# A nanobody against a RelE/ParE family toxin

The target was a type II toxin-antitoxin system RelE/ParE family toxin from Gemmataceae.

Target sequence: MAPERTIHKSEVATADLTELADHFLERAGPAVALRFLDAAEHAFEQLVAMPRIGAVLGLDELPYEDIRRWQIDGFGRLMILYREVADGVEVIRVLHAARDIPAVLRTVPA

Starting nanobody, numbered sequentially along the chain: QVQLVESGGGLVQAGGSLRLSCAASGSIANVKSVGWYRQAPGKQRELVAAIYGDMPPMYADSVKGRFTLSRDNAKNTVYLQMNSLKPEDTAVYYCNVRKSEDYWGQGTQVTVSS

Computed backbone of the complex, before any changes:
């Protein structure tokens, strides 16, 4: 039996992906929306393979000190907020890098 | 290799409904995405609706609220329910399944008359 690491997407992270895909579909068309989803999936695969590849976010507040960030290739203004967990990674949010990260994190249960 | 066969197209009056089916020759349970694209004469092929992974269905703005994408993994079939059809929906509709490669059907014509 080969061990398999898992990507866990919170309900909020799934909603983020849906909202972003809808945004790209509306503003740039279906090709860009699909390319975003492919790029996001590729980024999730990178994180599962190398959970510590993203830089630590650098917040000093509990429970956020173990949150890392990783950008989505081809969509450099978008970042994945995630943490390493026992069997893989937990994707907390997918959002625009200009967002107020501490405020956004306070709306997501730990 | 997966073969896809579309059916259910035809001629319909504006305001009518059609249900497209896409039968796959192999399992669609663990694919990256399933969906429908369409191409009108002289235009590029465009996404109509897709399910990516386990996410909710995604729709083009022009069909949102009128079309419903679903799938039946036990029957290896993808469906597109098209309601409130408009002449602008006239196109060849293509089923798409994405695994390691993209698989496409031959297409089914949908013609909406005024």
């Amino acid at each position: 039996m080969a061990p398999e690491r898992t990507i866990h997407k919170s309900e909020v992270a799934t909603a983020d992906l849906t909202e972003l895909a809808d945004h790209f579909l509306e503003r740039a068309g279906p090709a860009v929306a699909l390319r975003f989803l492919d790029a996001a999936e590729h980024a999730f695969e990178q994180l599962v393979a190398m959970p510590r590849i993203g830089a630590v976010l650098g917040l000093d507040e509990l429970p956020y000190e173990d949150i890392r960030r990783w950008q989505i290739d081809g969509f450099g203004r978008l970042m994945i907020l995630y943490r390493e967990v026992a069997d893989g990674v937990e994707v907390i949010r997918v959002l625009h890098a200009a967002r107020d990260i501490p405020a956004v994190l306070r709306t997501v249960p730990a | 290799q997966v073969q896809l066969v579309e059916s259910g197209g035809g001629l319909v009056q504006a305001g009518g409904s059609l249900r497209l089916s896409c039968a796959a020759s192999g399992s669609i349970a663990n694919v990256k995405s399933v969906g429908w694209y369409r191409q009108a004469p002289g235009k590029q092929r465009e996404l109509v609706a897709a399910i990516y992974g386990d996410m909710p269905p995604m729709y083009a703005d022009s069909v949102k609220g009128r079309f419903t994408l679903s799938r039946d993994n036990a029957k290896n079939t993808v469906y597109l329910q098209m309601n409130s059809l408009k002449p602008e929906d006239t196109a060849v509709y293509y089923c798409n399944v994405r695994k390691s490669e993209d698989y496409w059907g031959q297409g089914t014509q949908v013609t909406v008359s005024s």

All structures and binding outcomes here are computed predictions of the interface, and none was tested by experiment.

## CDR2 and CDR3 around the target's Asp38

The first candidate, Y52K+P56L, was predicted to bind more weakly than the starting design, which served as the reference. In that design, the binder's Tyr52 in CDR2 lay against the target's helical residues Leu34, Leu37 and Asp38 and hydrogen-bonded to Asp38. Nearby Pro56 only grazed the target's Thr14 and Thr18. The candidate had no reliable pose, so the effects of exchanging a ring for a flexible charge and of removing proline's backbone restraint could not be separated.

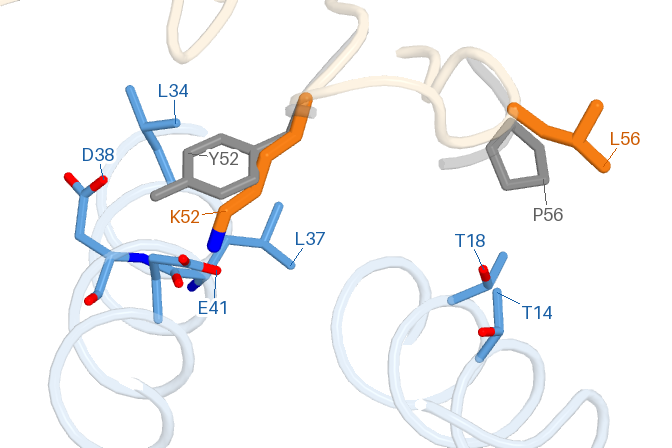
Y52K+P56L laid onto the reference pose, with old side chains in gray, new ones in orange and the target's Thr14, Thr18, Leu34, Leu37, Asp38 and Glu41 in blue. These views use one predicted model apiece and draw its polar contacts as dashes; the discussion ignores those that don't recur across predictions.

Y52I+R98M was predicted to be damaging. The binder's Arg98 in CDR3 had formed a salt bridge with the target's Asp38, the same carboxylate that Tyr52 bonded to. Isoleucine and methionine can supply neither interaction, which may explain why the nanobody could not be placed with confidence.

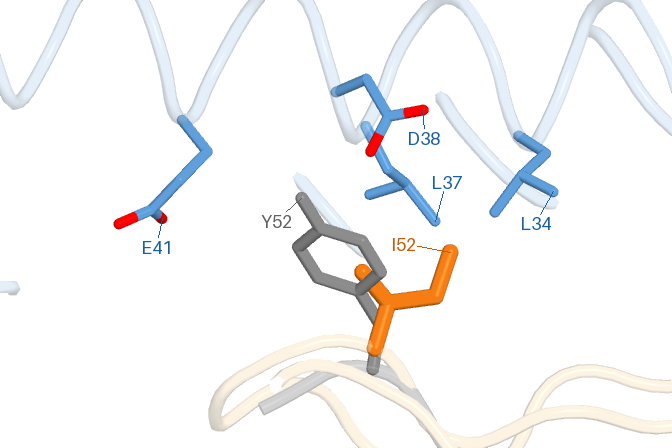
Y52I laid onto the reference pose, beside the target's Leu34, Leu37, Asp38 and Glu41.

P56S+R98Y was expected to be a weaker binder. Tyrosine can donate a hydrogen bond but lacks the charge that paired the binder's Arg98 with the target's Asp38, and serine probably loosened CDR2. No dependable pose emerged.

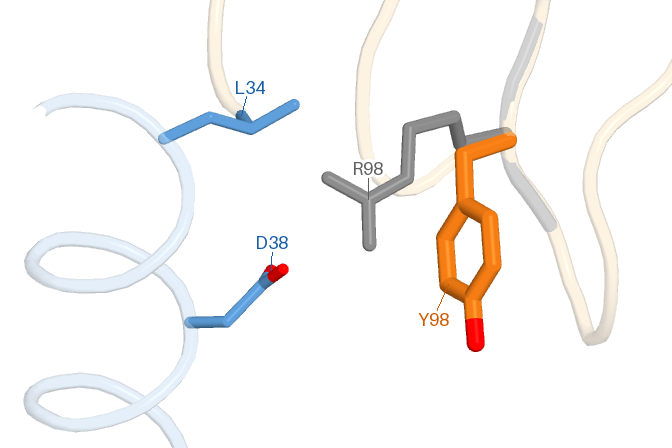
R98Y laid onto the reference pose, near the target's Leu34 and Asp38.

With Y52N+P56T, predicted binding was weaker. Both new side chains were small and polar, and asparagine would cover less of the target's Leu34 and Leu37 than tyrosine had. The placement was too uncertain to confirm that reading.

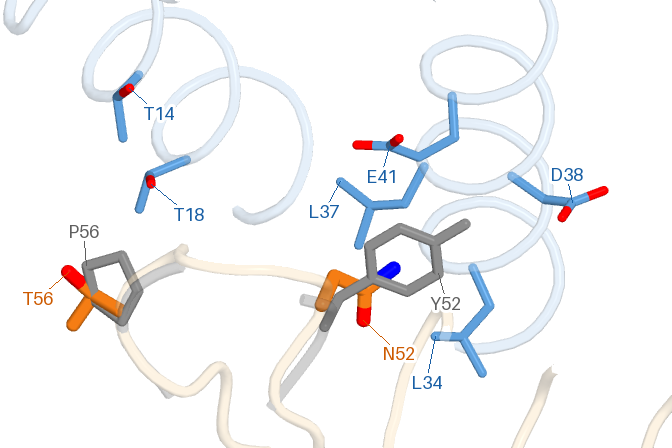
Y52N+P56T with the target's Thr14, Thr18, Leu34, Leu37, Asp38 and Glu41.

## The margins of CDR1 and CDR2

P56F+Y59W was predicted to be damaging. The binder's Pro56 had only brushed the target, as had Tyr59 at the target's Leu25. Larger rings might have filled these gaps, but no convincing pose was found. Crowding or a changed loop shape could have been responsible.

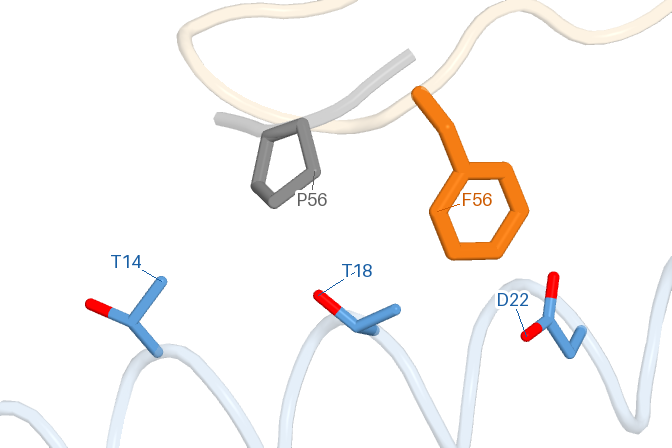
P56F near the target's Thr14, Thr18 and Asp22.

V31A+K32R was predicted to be tolerated, performing about as well as the reference. Neither CDR1 residue had made steady contact before. Ala31 still made none, and Arg32 just reached the target's Glu41 and Glu45, apparently too loosely to profit from their opposite charge. The starting design remained the reference.

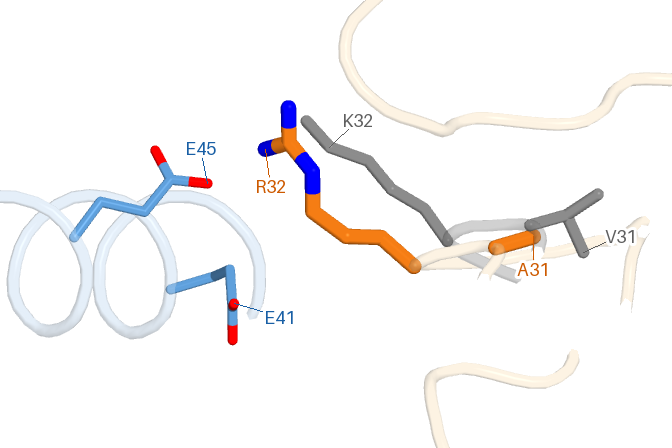
V31A+K32R with the target's Glu41 and Glu45.

G53R+Y59R was predicted to be advantageous. The binder's Gly53 had made no lasting contact, whereas Arg53 formed a salt bridge with the target's Glu41. Arg59 skimmed the target's Leu25 much as tyrosine had, and the binder's Pro56 settled against Thr18. The new charge pair was the likeliest source of the gain, although neither mutation was tried alone. This candidate became the reference.

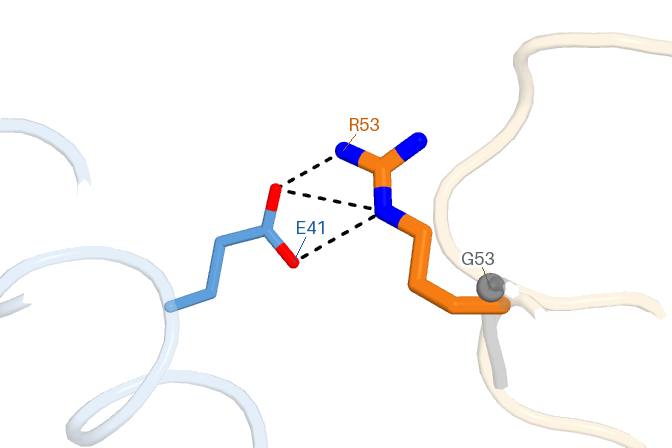
G53R beside the target's Glu41.

## CDR2 and the patch at Leu17, Thr18 and Leu37

Y52L+M55I was expected to be a much weaker binder. In the reference, the binder's Tyr52 hydrogen-bonded to the target's Asp38 and the backbone of Leu37, while Met55 rested on Leu17, Thr18 and Leu37. Leucine has no hydroxyl, and branched isoleucine is less adaptable than methionine. Either difference might account for the lack of a reliable pose.

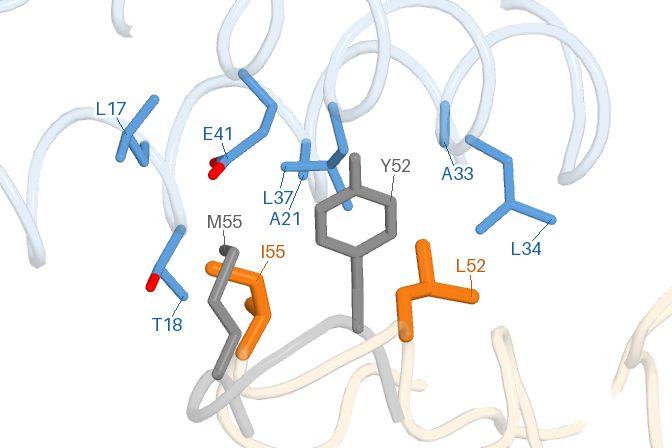
Y52L+M55I among the target's Leu17, Thr18, Ala21, Ala33, Leu34, Leu37 and Glu41.

With A29S+P56I, predicted binding was much stronger. Binder position 29 in CDR1 had no steady contact before or after. Where Pro56 had packed only against the target's Thr18, Ile56 covered Leu17, Thr18 and Leu37, taking them over from Met55 as the pose shifted. The binder's Lys32 gained a salt bridge to Asp38, its framework Leu47 met Leu25, and its Pro57 met Thr18.

Isoleucine's compact hydrocarbon probably suited this largely nonpolar patch, though a contribution from Ser29 could not be excluded. Hydrophobicity alone seemed insufficient, since leucine and phenylalanine at position 56 had fared poorly with other partner mutations. Both mutations were carried into the new reference.

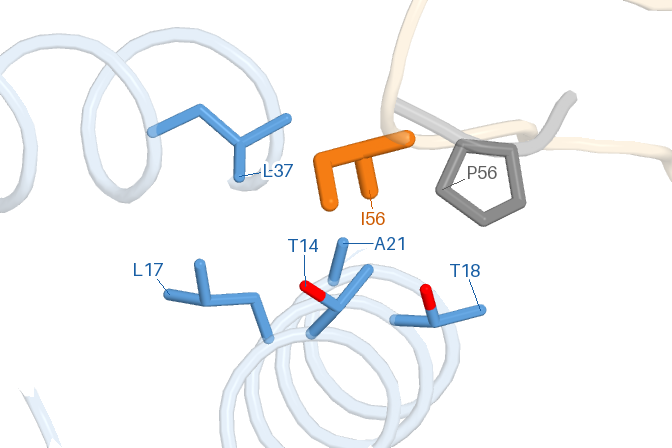
P56I with the target's Thr14, Leu17, Thr18, Ala21 and Leu37, the old binder laid onto the new pose.

## CDR2 between Glu41 and Asp22

R53L+P57A was predicted to be highly damaging. The binder's Leu53 still lay against the target's Glu41 but could not form arginine's salt bridge. Ala57 only brushed Thr18 and Asp22, where proline had packed on Thr18. The target's Leu34 also lost the binder's Met58 and gained Tyr52. Losing both a charge pair and a rigid packing residue plausibly explained the decline.

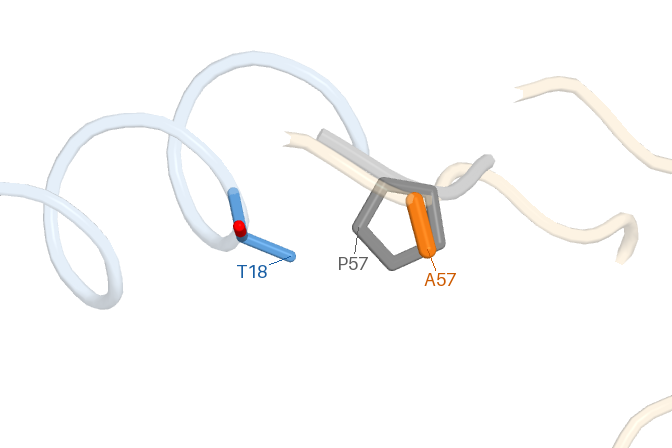
P57A beside the target's Thr18.

D54E+R59L was expected to be a weaker binder. Binder position 54 had no steady contact with either acid, and Leu59 grazed the target's Asp22 and Leu25 just as Arg59 had. The contacts did not explain the result, though removing a positive charge near Asp22 may have mattered.

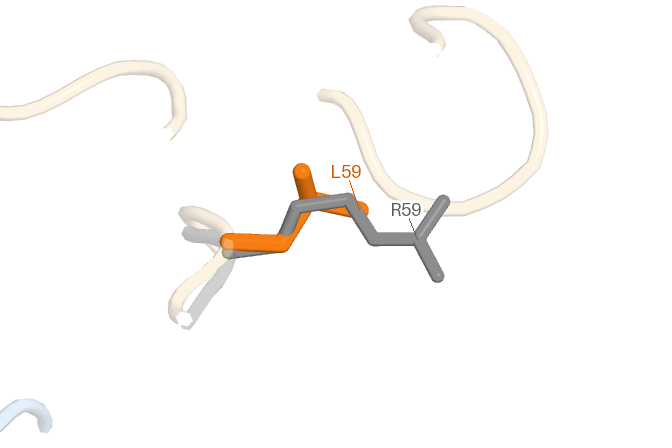
R59L, with no target residue close enough to be drawn.

For D54E+I56P, predicted binding was much weaker. The binder's Glu54 again found no partner, and Pro56 merely skimmed the target's Thr18, giving up isoleucine's hold on Leu17 and Leu37. The pose moved. The binder's Met55 regained Thr18, but Leu47 left Leu25, Pro57 left Thr18 and Arg98 lost its packing on Leu34. Because the preceding candidate shared D54E and suffered less, the return to proline probably cost a good deal in this setting.

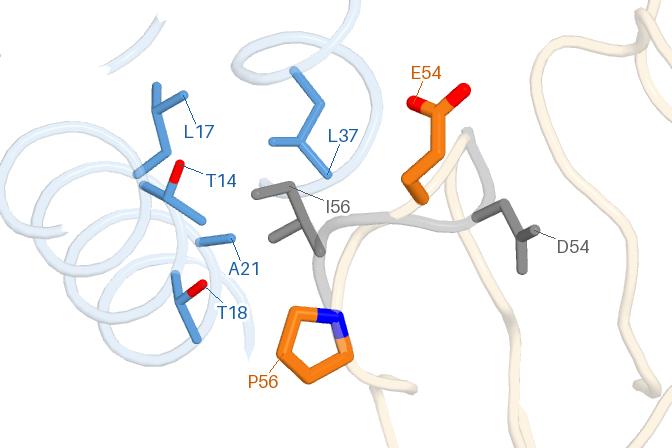
D54E+I56P with the target's Thr14, Leu17, Thr18, Ala21 and Leu37.

## The helix bearing Leu34, Leu37, Asp38 and Glu41

Y52H+P57F was predicted to be strongly damaging. In the current reference, the binder's Tyr52 lay on the target's Leu37 and Asp38 and hydrogen-bonded to Asp38 and Glu41. Histidine has a shorter reach, and phenylalanine may have been too bulky for Pro57's place against Thr18. With no trustworthy pose, these remained conjectures.

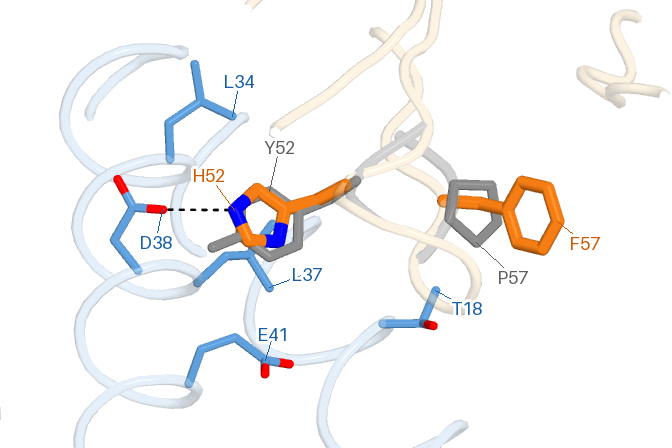
Y52H+P57F with the target's Thr18, Leu34, Leu37, Asp38 and Glu41.

Y52R+R53G was expected to be a far weaker binder. In effect it moved the binder's arginine back one position, sacrificing both tyrosine's contacts and the salt bridge to the target's Glu41. The model could not settle on a pose, suggesting that a positive charge had to be precisely placed to help.

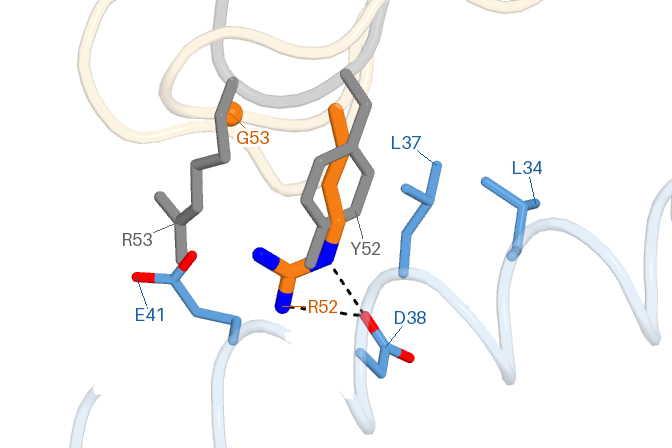
Y52R+R53G facing the target's Leu34, Leu37, Asp38 and Glu41.

With S33K+R98V, predicted binding was far weaker. The binder's Ser33 in CDR1 had lightly touched the target's Leu34, while Arg98 packed against Leu34 and paired with Asp38. Valine lacks arginine's length and charge, and the added lysine apparently did not compensate, as the pose became uncertain.

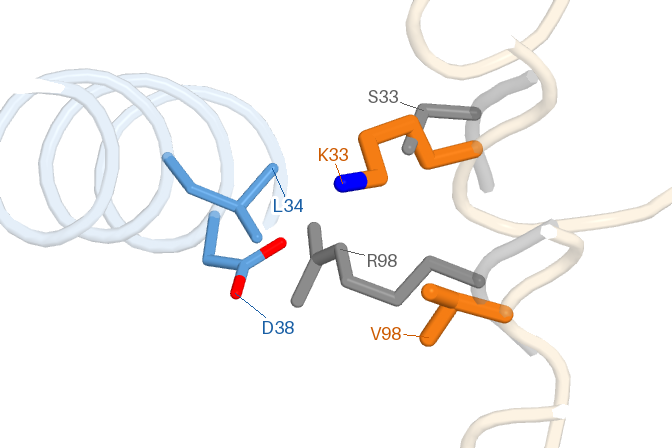
S33K+R98V near the target's Leu34 and Asp38.

## CDR2 across the target's two helices

R53G+I56P was predicted to be severely damaging. The binder's Gly53 lost the salt bridge to the target's Glu41, and Pro56 packed on Thr14 instead of Leu17, Thr18 and Leu37. The binder's Met55 returned to Leu17 and Leu37, and Asp54 paired with Lys9. However, its Lys32 lost Asp38, Pro57 lost Thr18 and Arg98 lost Leu34, so the new contacts apparently did not make up for the old.

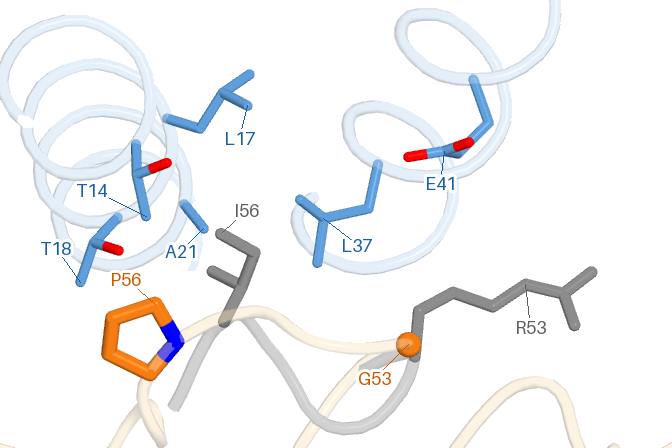
R53G+I56P with the target's Thr14, Leu17, Thr18, Ala21, Leu37 and Glu41.

S33R+I56Y was expected to be a much weaker binder. It put large side chains where the binder's Ser33 had skimmed the target's Leu34 and Ile56 had fitted against Leu17, Thr18 and Leu37. No reliable pose resulted. As with phenylalanine earlier, an aromatic ring may have been too large for position 56, although Arg33 could also have been at fault.

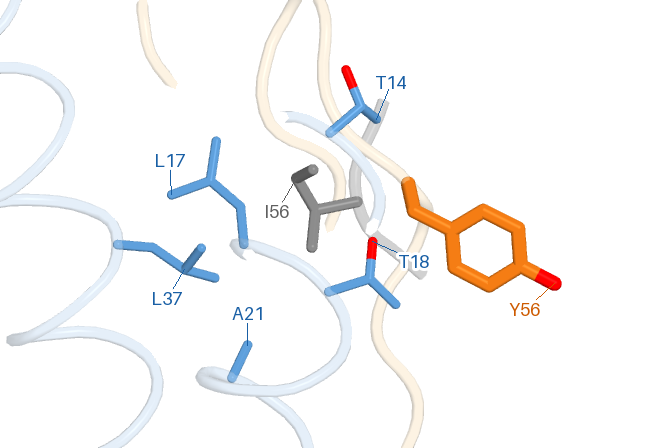
I56Y against the target's Thr14, Leu17, Thr18, Ala21 and Leu37.

Y52G+I56P was predicted to be advantageous. The binder's Gly52 gave up tyrosine's packing and hydrogen bonds and only grazed the target's Leu37 and Glu41, but Pro56 now lay against Thr14, Leu17 and Thr18. The binder's Arg53 added a backbone hydrogen bond to Glu41 and a salt bridge to Glu45, and Asp54 reached Ile7 in the target's strand. In exchange, the binder's Lys32 lost Asp38, Pro57 lost Thr18 and Met58 lost Leu34.

I56P had twice been part of much weaker predicted binders that retained Tyr52. Glycine therefore probably supplied the room or backbone freedom for the proline-containing loop to seat differently, which no other substitution at position 52 had been seen to do. This candidate became the reference.

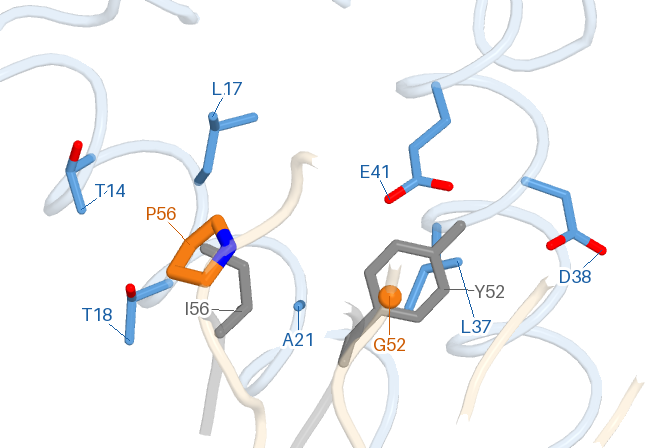
Y52G+I56P with the target's Thr14, Leu17, Thr18, Ala21, Leu37, Asp38 and Glu41.

## The assembled interface

That reference was the best design overall, with a confidently modelled interface and much stronger predicted binding than the start. It carried A29S+Y52G+G53R+Y59R, with position 56 restored to proline.

Its sequence: QVQLVESGGGLVQAGGSLRLSCAASGSISNVKSVGWYRQAPGKQRELVAAIGRDMPPMRADSVKGRFTLSRDNAKNTVYLQMNSLKPEDTAVYYCNVRKSEDYWGQGTQVTVSS

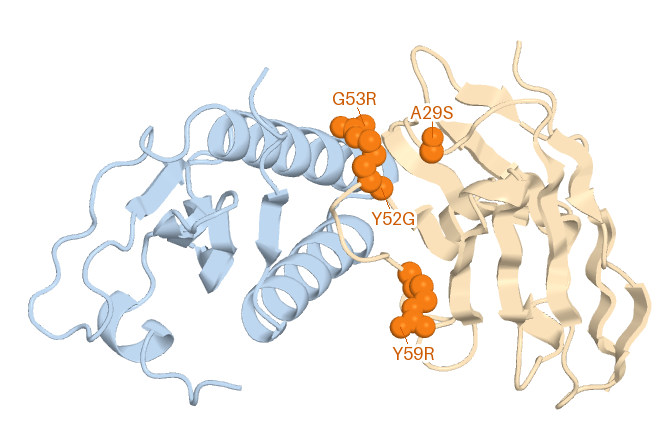
The whole final complex, with the target in pale blue, the binder in pale orange and side chains that differ from the start as orange spheres.

The predictions favored a nonpolar CDR2 core spanning the target's helices. The binder's Met55 lay against Leu17, Phe36, Leu37, Ala40, Glu41 and Phe44, its Pro56 against Thr14, Leu17 and Thr18, and its Met58 against Ala21, Ala33 and Leu37. Framework Leu47 extended this surface to the target's Leu25 and Pro30. Backbone hydrogen bonds linked binder residues 53 to 55 with Glu41, Asp54 with Lys9, and Arg59 with Asp22.

Around that core, the predictions favored long, positive side chains opposite the target's acids: Arg53 for Glu41 and Glu45, Arg98 for Asp38, and framework Lys64 for Asp22. The binder's Asp61 remained near the like-charged Glu26, a possible liability that was never mutated.

Binder positions 52 and 56 were best chosen together: the predictions favored isoleucine at 56 alongside Tyr52, and preferred glycine at 52 with Pro56 over that pair. They argued against replacing Arg53 or Arg98, placing aromatic rings at 56, losing Pro57, adding long basic residues at 33, or using any of the other side chains tried at 52. Each of these cautions rested on paired mutations.